The target is YdeB, a transcription factor from Bacillaceae; the sequence used may be a single domain of it. The site centres on a β-strand that pairs with the minibinder's first strand, with helices and loops alongside.

Target sequence: MFQIGEKIFYPNHGAGVIQAIEEKTVLGKIQQYCVINIPISKMDIMIPVTSLEKLRIRLIVDQKVMEGILEDFHHLEEQDKLPWKERFKLNTDKIKTGDMRDSFQVVHDLLLRNKEKSLNASEKKMLHDVQRFLISEMILVEDITENQAADLLKLTS

Starting binder and first lead: NSDYDDFTIIYRLHAESGDPDNDKIYYVVFKGEYAYVYDEDDNLLEVIIKADDEGEIHDFFLSLR

Backbone model:
């Protein structure tokens, strides 16, 4: 069971901190909500306590795990040359897992493609969103600034 | 349906106006392709068609300003 003050990652929403347990009436029914503050989006997500186990919420990764992922990020190889539609589906599936390593792989793929040819609108949105999610988690793991996290997501070559 | 009620996720937005005294709180609930926007008193203010997530909420939120 998650507790107040824990740092978590919620797939497709980003990383945040459990702030409170609050009661709120929805459709005439009083329920207890877990309130998660997600700093990068400047919003709170309120999830019924009874529904937390049904969601793919995880604790943020530890610092050593993130450092290993970052090291691997700079040594990633180009993904197979698949048609854009298949690559986009693969990247979509990776983001849905909520796994930090998978998300870094998506960033790497999109950044490499952008160097060859401007990303289309769907790819630009995907890159923006996945970078936001990663930055939100990285700043909580390392206690670094948003700009510092963004710099770590750049390709070195 | 009780399972449906258990899955109602609420997005709570803090409307920053640049003036802390005018900060407002909005609650957004997604159902199907709609987003329902409520004020702090649970009054329904707006229903947004074809909303998907916080990106659409953010744009709507800016438009309220």
């Amino acid at each position: 069971m998650f507790q107040i003050g824990e740092k978590i990652f919620y797939p497709n929403h980003g990383a945040g901190v459990i702030q409170a347990i609050e009661e709120k009436t929805v459709l005439g029914k009083i329920q207890q909500y877990c309130v998660i503050n997600i700093p990068i989006s400047k919003m709170d997500i309120m999830i019924p306590v009874t529904s937390l186990e049904k969601l793919r919420i995880r604790l943020i990764v530890d610092q050593k795990v993130m450092e290993g992922i970052l090291e691997d990020f700079h040594h990633l190889e180009e993904q197979d040359k698949l048609p854009w539609k298949e690559r986009f589906k693969l990247n979509t599936d990776k983001i849905k897992t909520g796994d930090m390593r998978d998300s870094f792989q998506v960033v790497h793929d999109l950044l490499l493609r952008n160097k060859e040819k401007s990303l289309n609108a769907s790819e630009k949105k995907m890159l923006h969103d996945v970078q936001r999610f990663l930055i939100s988690e990285m700043i909580l793991v390392e206690d670094i600034t948003e700009n510092q996290a963004a710099d770590l997501l750049k390709l070195t070559s | 349906n009780s399972d449906y009620d258990d899955f109602t996720i609420i997005y709570r937005l803090h409307a920053e106006s640049g003036d802390p005294d005018n900060d407002k709180i909005y609650y957004v609930v997604f159902k199907g392709e709609y987003a329902y926007v409520y004020d702090e008193d649970d009054n329904l203010l707006e229903v947004i068609i074809k909303a998907d997530d916080e990106g659409e909420i953010h744009d709507f939120f800016l438009s309220l300003r």

All structures and binding outcomes here come from computational prediction rather than measurement. Residues belong to the binder unless marked as the target's.

## Variant 1

Q: What does L62M, in the helix, do?

A: Predicted binding is about the same. Neither leucine nor methionine makes a stable contact with the target.

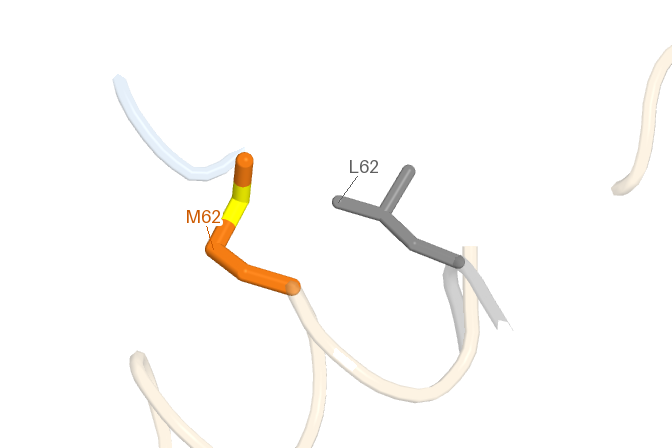
L62M with the old binder overlaid on the new pose, old side chain gray and new orange; target residues, blue elsewhere, are too distant to appear. Only one of the repeated predictions is pictured each time, with dashes for its possible hydrogen bonds; only those that persist from model to model count as bonds in the text.

## Variant 2

Q: How does the loop substitution H14K fare?

A: It ranks level with the current lead. His14's hydrogen bond to target Asp44 goes unreplaced, so it seems dispensable in this pose.

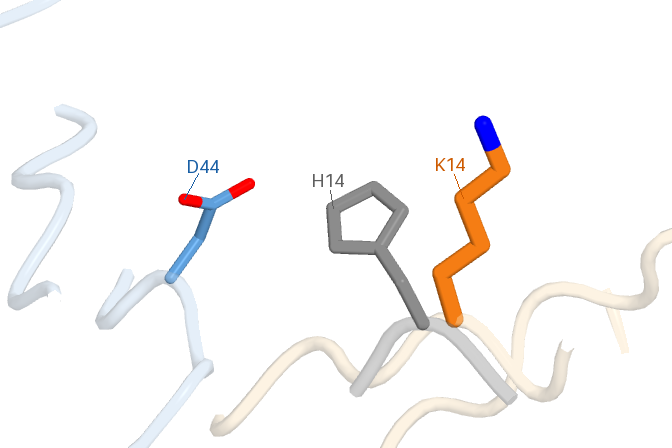
H14K beside target Asp44.

## Variant 3

Q: What follows from reversing a loop charge with E54K?

A: The predicted effect is neutral. Glu54 hydrogen-bonds to target Ser41, rests against target Met43 and forms a salt bridge with target Arg132. Lysine keeps none of this, suggesting these contacts bring little net benefit.

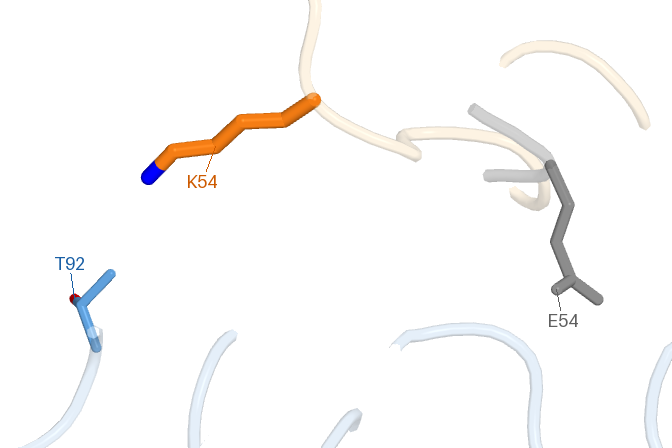
E54K near target Thr92, with the old binder overlaid on the new pose.

## Variant 4

Q: And E54H?

A: The ranking hardly moves. Histidine trades glutamate's contacts for a hydrogen bond to the backbone of target Asn12 and packing against target His13, while His14 loses its bond to target Asp44.

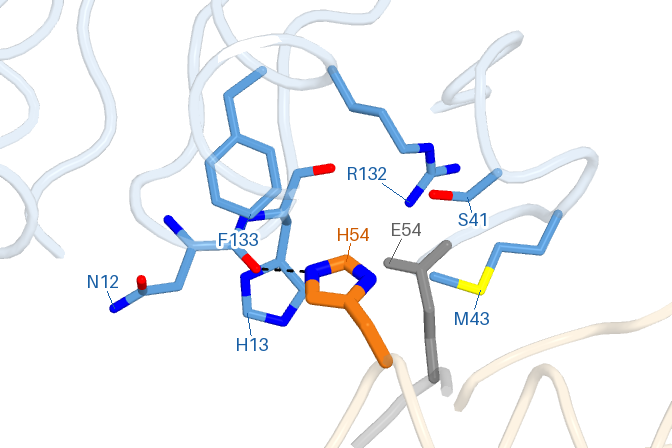
E54H among target Asn12, His13, Ser41, Met43 and Arg132.

## Variant 5

Q: How does F7L/E54D compare?

A: It comes out even in the prediction. On the first strand, Phe7 lies against target Ser51, whereas leucine meets target Leu55. The shorter Asp54 holds none of glutamate's contacts.

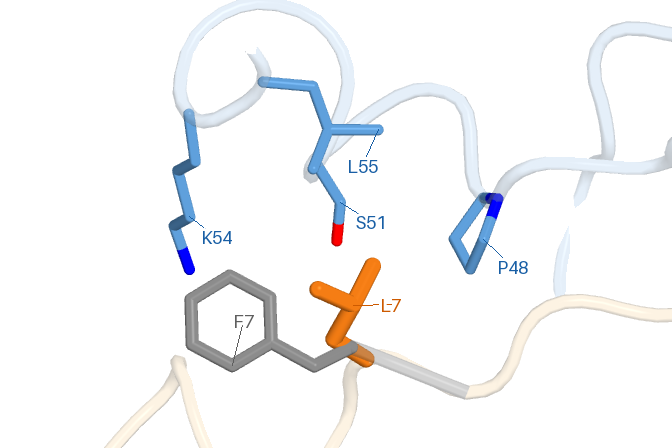
F7L with target Pro48, Ser51, Lys54 and Leu55.

## Variant 6

Q: What happens when D42L/E54K replaces two loop acids?

A: Predicted binding is essentially unchanged. The salt bridges to target Lys24 and Arg132 disappear, and Leu42 and Lys54 only graze target Thr25 and His13, respectively. Neither bridge appears essential.

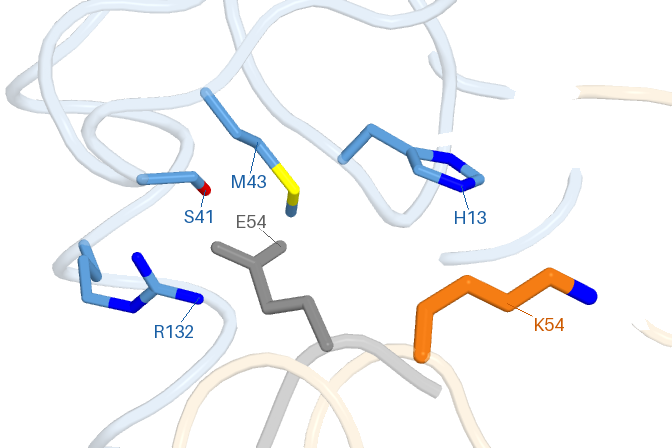
E54K with target His13, Ser41, Met43 and Arg132.

## Variant 7

Q: What does R12Y do on the first strand?

A: It is predicted to weaken binding greatly. Arg12 forms salt bridges with target Glu22 and Asp44, pairs backbones with the latter and lies against target Met46. Losing its charge beside two acids may be responsible, but the variant cannot be placed reliably enough to tell.

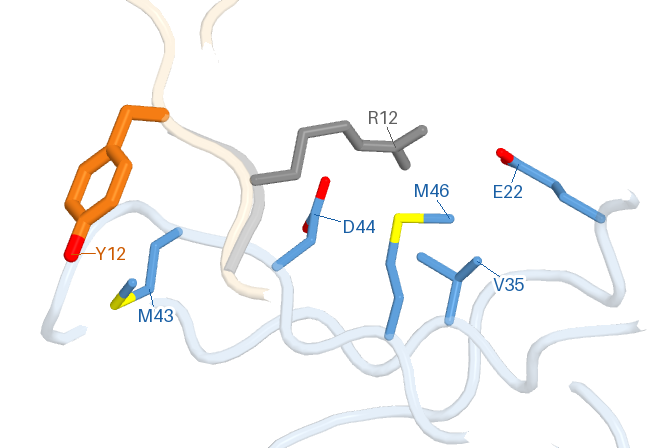
R12Y overlaid on the earlier pose, near target Glu22, Asp44 and Met46.

## Variant 8

Q: Where does R12N/H14F rank?

A: It ranks lower. The binder sits differently, and neither new residue engages the target, whereas both originals held target Asp44. The two substitutions' effects cannot be separated.

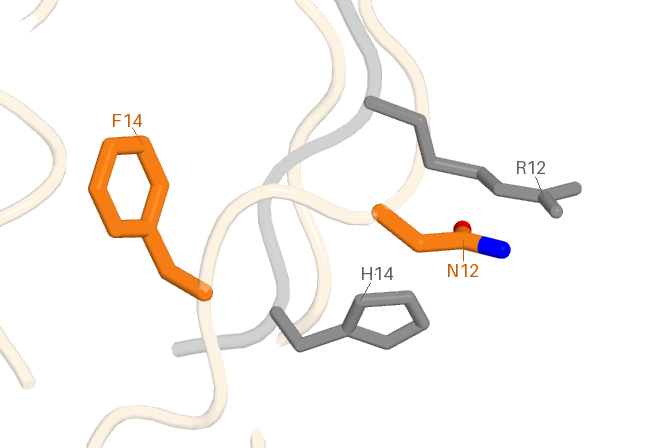
R12N/H14F with the old binder overlaid on the new pose and no target residue in range.

## Variant 9

Q: What is the effect of E54Y?

A: It comes out far ahead in the prediction and becomes the current lead. Tyrosine gives up glutamate's contacts and merely brushes target Asn12, which does not explain the gain.

The pose shifts, however. Thr8 now meets target Val26 and makes a backbone hydrogen bond to target Tyr33, while His14 pairs backbones with target Lys42. These bonds at both ends of the strand plausibly outweigh the losses, which include Arg12's bridge to target Glu22 and Ile10's contact with target Lys24.

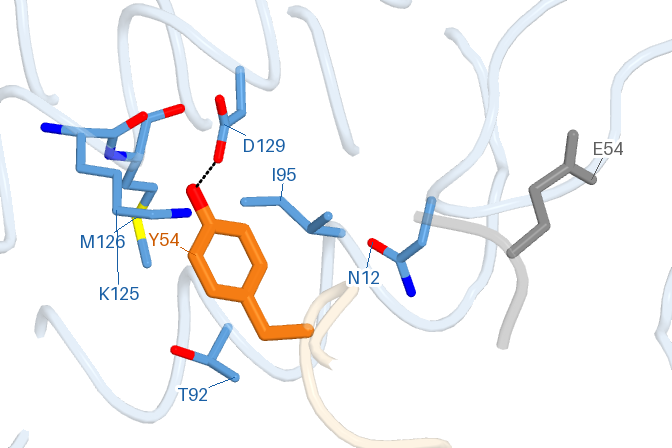
E54Y near target Asn12, Thr92 and Lys125, with the old binder overlaid on the new pose.

## Variant 10

Q: Does T8M, on the first strand, change anything?

A: The prediction stays about level. Methionine keeps the packing with target Val26 and the bond to target Tyr33, as a backbone bond need not depend on the side chain.

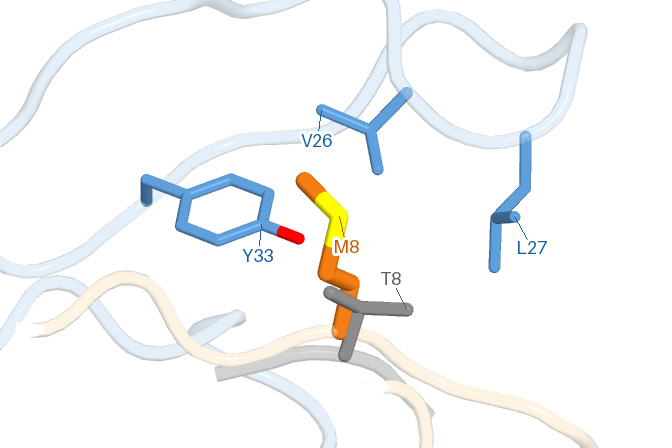
T8M with target Val26, Leu27 and Tyr33.

## Variant 11

Q: How does H14V/L62M fare?

A: It is a far poorer predicted binder, with no dependable pose. In the current lead, His14 lies along target Lys42, Met43 and Asp44 and hydrogen-bonds to the last, which valine's short, nonpolar side chain cannot do. Leu62 has no stable contact, so H14V is the likelier cause, though it is not tested alone.

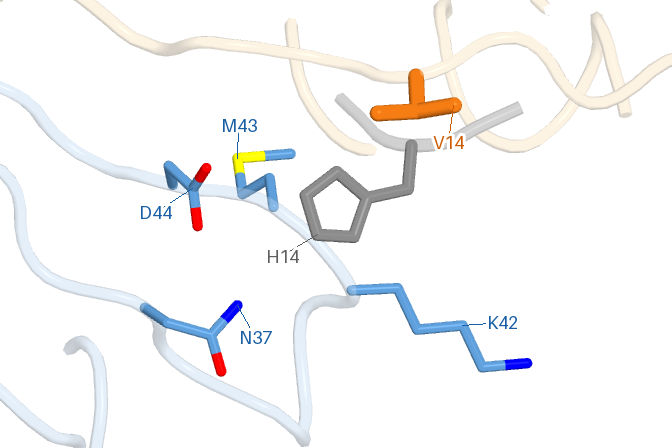
H14V with target Asn37, Lys42, Met43 and Asp44.

## Variant 12

Q: What does F7L do by itself on the current lead?

A: The predicted effect is strongly negative. Phe7 now spans target Ser51, Lys54 and Leu55, but leucine scarcely reaches the serine. The pose shifts, and Thr8 and His14 lose their backbone bonds. Leucine was tolerated in variant 5, so the broad ring seems to matter once it is seated against this target helix.

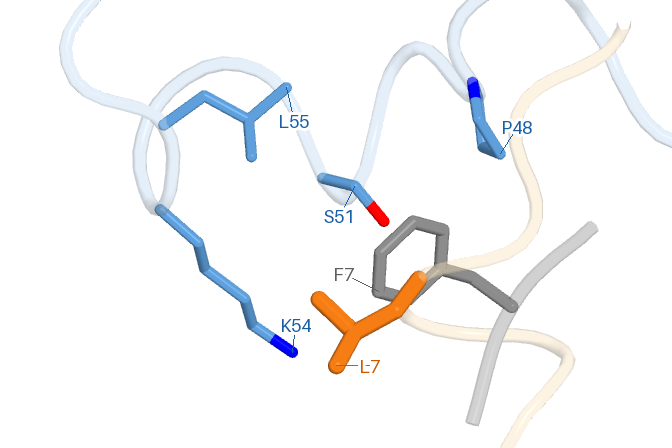
F7L beside target Pro48, Ser51, Lys54 and Leu55.

## Variant 13

Q: What comes of the loop pair D52E/D53N?

A: It ranks about the same. Asn53 loses aspartate's salt bridge to target Lys96, but the longer Glu52 forms one, probably compensating.

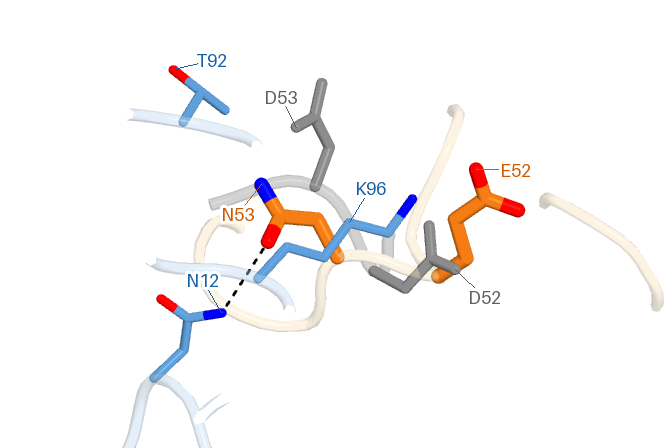
D52E/D53N with target Asn12, Thr92 and Lys96.

## Variant 14

Q: How does D42G/L62M compare?

A: It is predicted to strengthen binding, and both substitutions join E54Y in the current lead. Loop position 42 has no stable target contact before or after, while Met62 gains only a glancing touch on target Ser41 and Met43. These contacts explain little, and neither substitution can be credited alone.

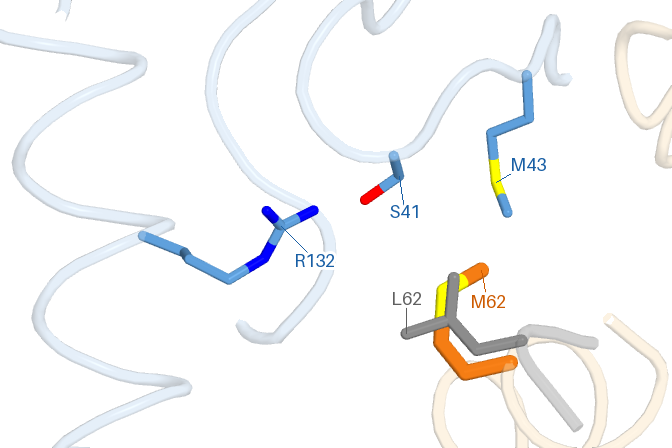
L62M with target Ser41, Met43 and Arg132.

## Variant 15

Q: What does I9T do within the first strand?

A: It falls far behind in the prediction. Ile9 packs against target Ile47, while the smaller, polar threonine only skims that area. The pose shifts and Phe7 leaves target Ser51 and Leu55, suggesting that Ile9 is a hydrophobic anchor.

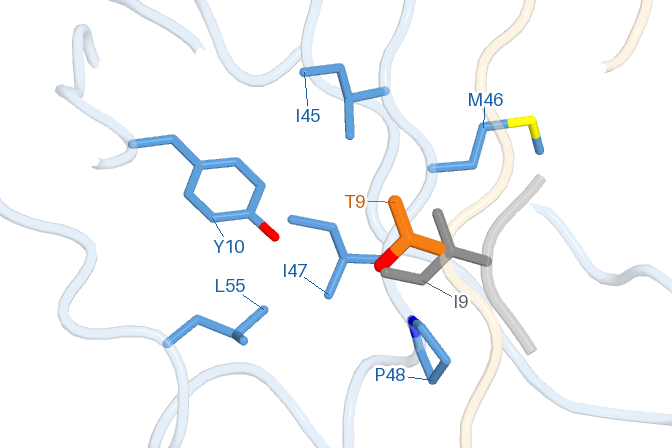
I9T with target Tyr10, Ile45, Met46 and Ile47.

## Variant 16

Q: What about R65W, at the binder's C-terminus?

A: The predicted effect is negative. Arg65 hydrogen-bonds to the backbone of target Ser41 and Lys42, whereas tryptophan finds no lasting contact. A flexible chain with several hydrogen-bond donors probably suits this spot better than a rigid ring.

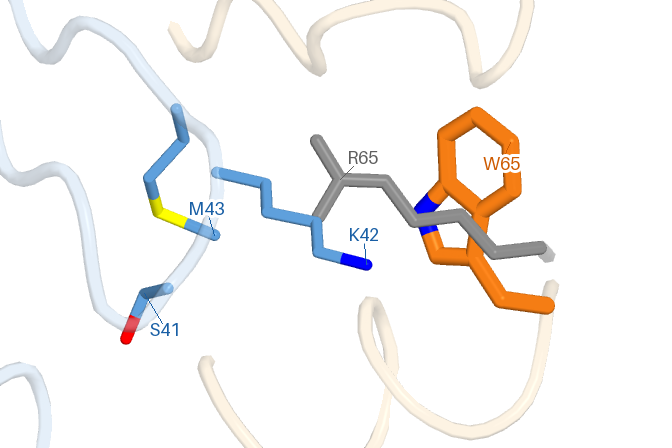
R65W with target Ser41, Lys42 and Met43.

## Variant 17

Q: Where does F7S/D53Q rank?

A: It ranks far lower. Serine loses the ring's packing and just grazes target Pro48 and Ser51, while Gln53 loses the salt bridge to target Lys96. The pose shifts and Thr8's contacts go too. This echoes variant 12, though either substitution could contribute.

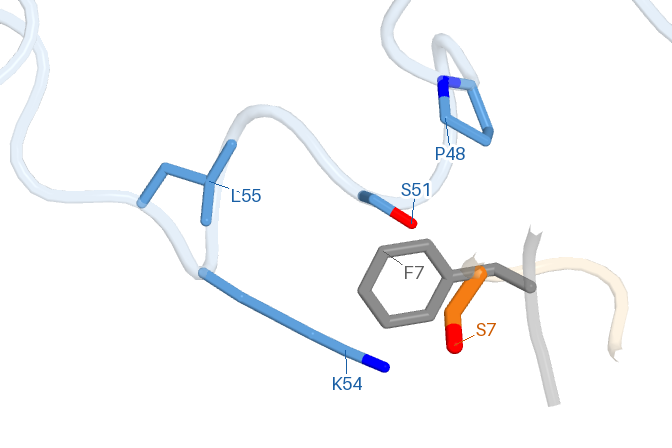
F7S with target Pro48, Ser51, Lys54 and Leu55.

## What the predictions favor

The best design overall is variant 14, carrying D42G/E54Y/L62M. It ranks far above the start, and its interface is confidently predicted.

Final sequence: NSDYDDFTIIYRLHAESGDPDNDKIYYVVFKGEYAYVYDEDGNLLEVIIKADDYGEIHDFFMSLR

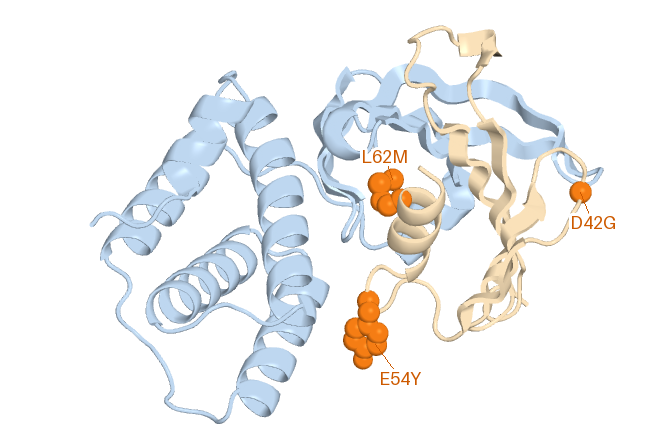
The final complex, target pale blue and binder pale orange, with the D42G/E54Y/L62M side chains as orange spheres.

The predictions favor a binder strand whose positions 10, 12 and 14 pair backbones with target Met46, Asp44 and Lys42. Along it, they prefer an aromatic Phe7 against the target helix, a hydrophobic Ile9 on target Ile47, and His14 beside target Asp44. Arg12 is also preferred, although its salt bridges are absent from the final interface. Ile10, Tyr11 and Leu13 add packing but were never varied.

Beyond the strand, the favored features are tyrosine at 54, which ends up against target Thr92, arginine at 65, Gly42 and Met62 together, and probably an acid near target Lys96. The changes to avoid are shrinking Phe7, making position 9 polar, and replacing Arg12, His14 or Arg65 with hydrophobic or aromatic residues.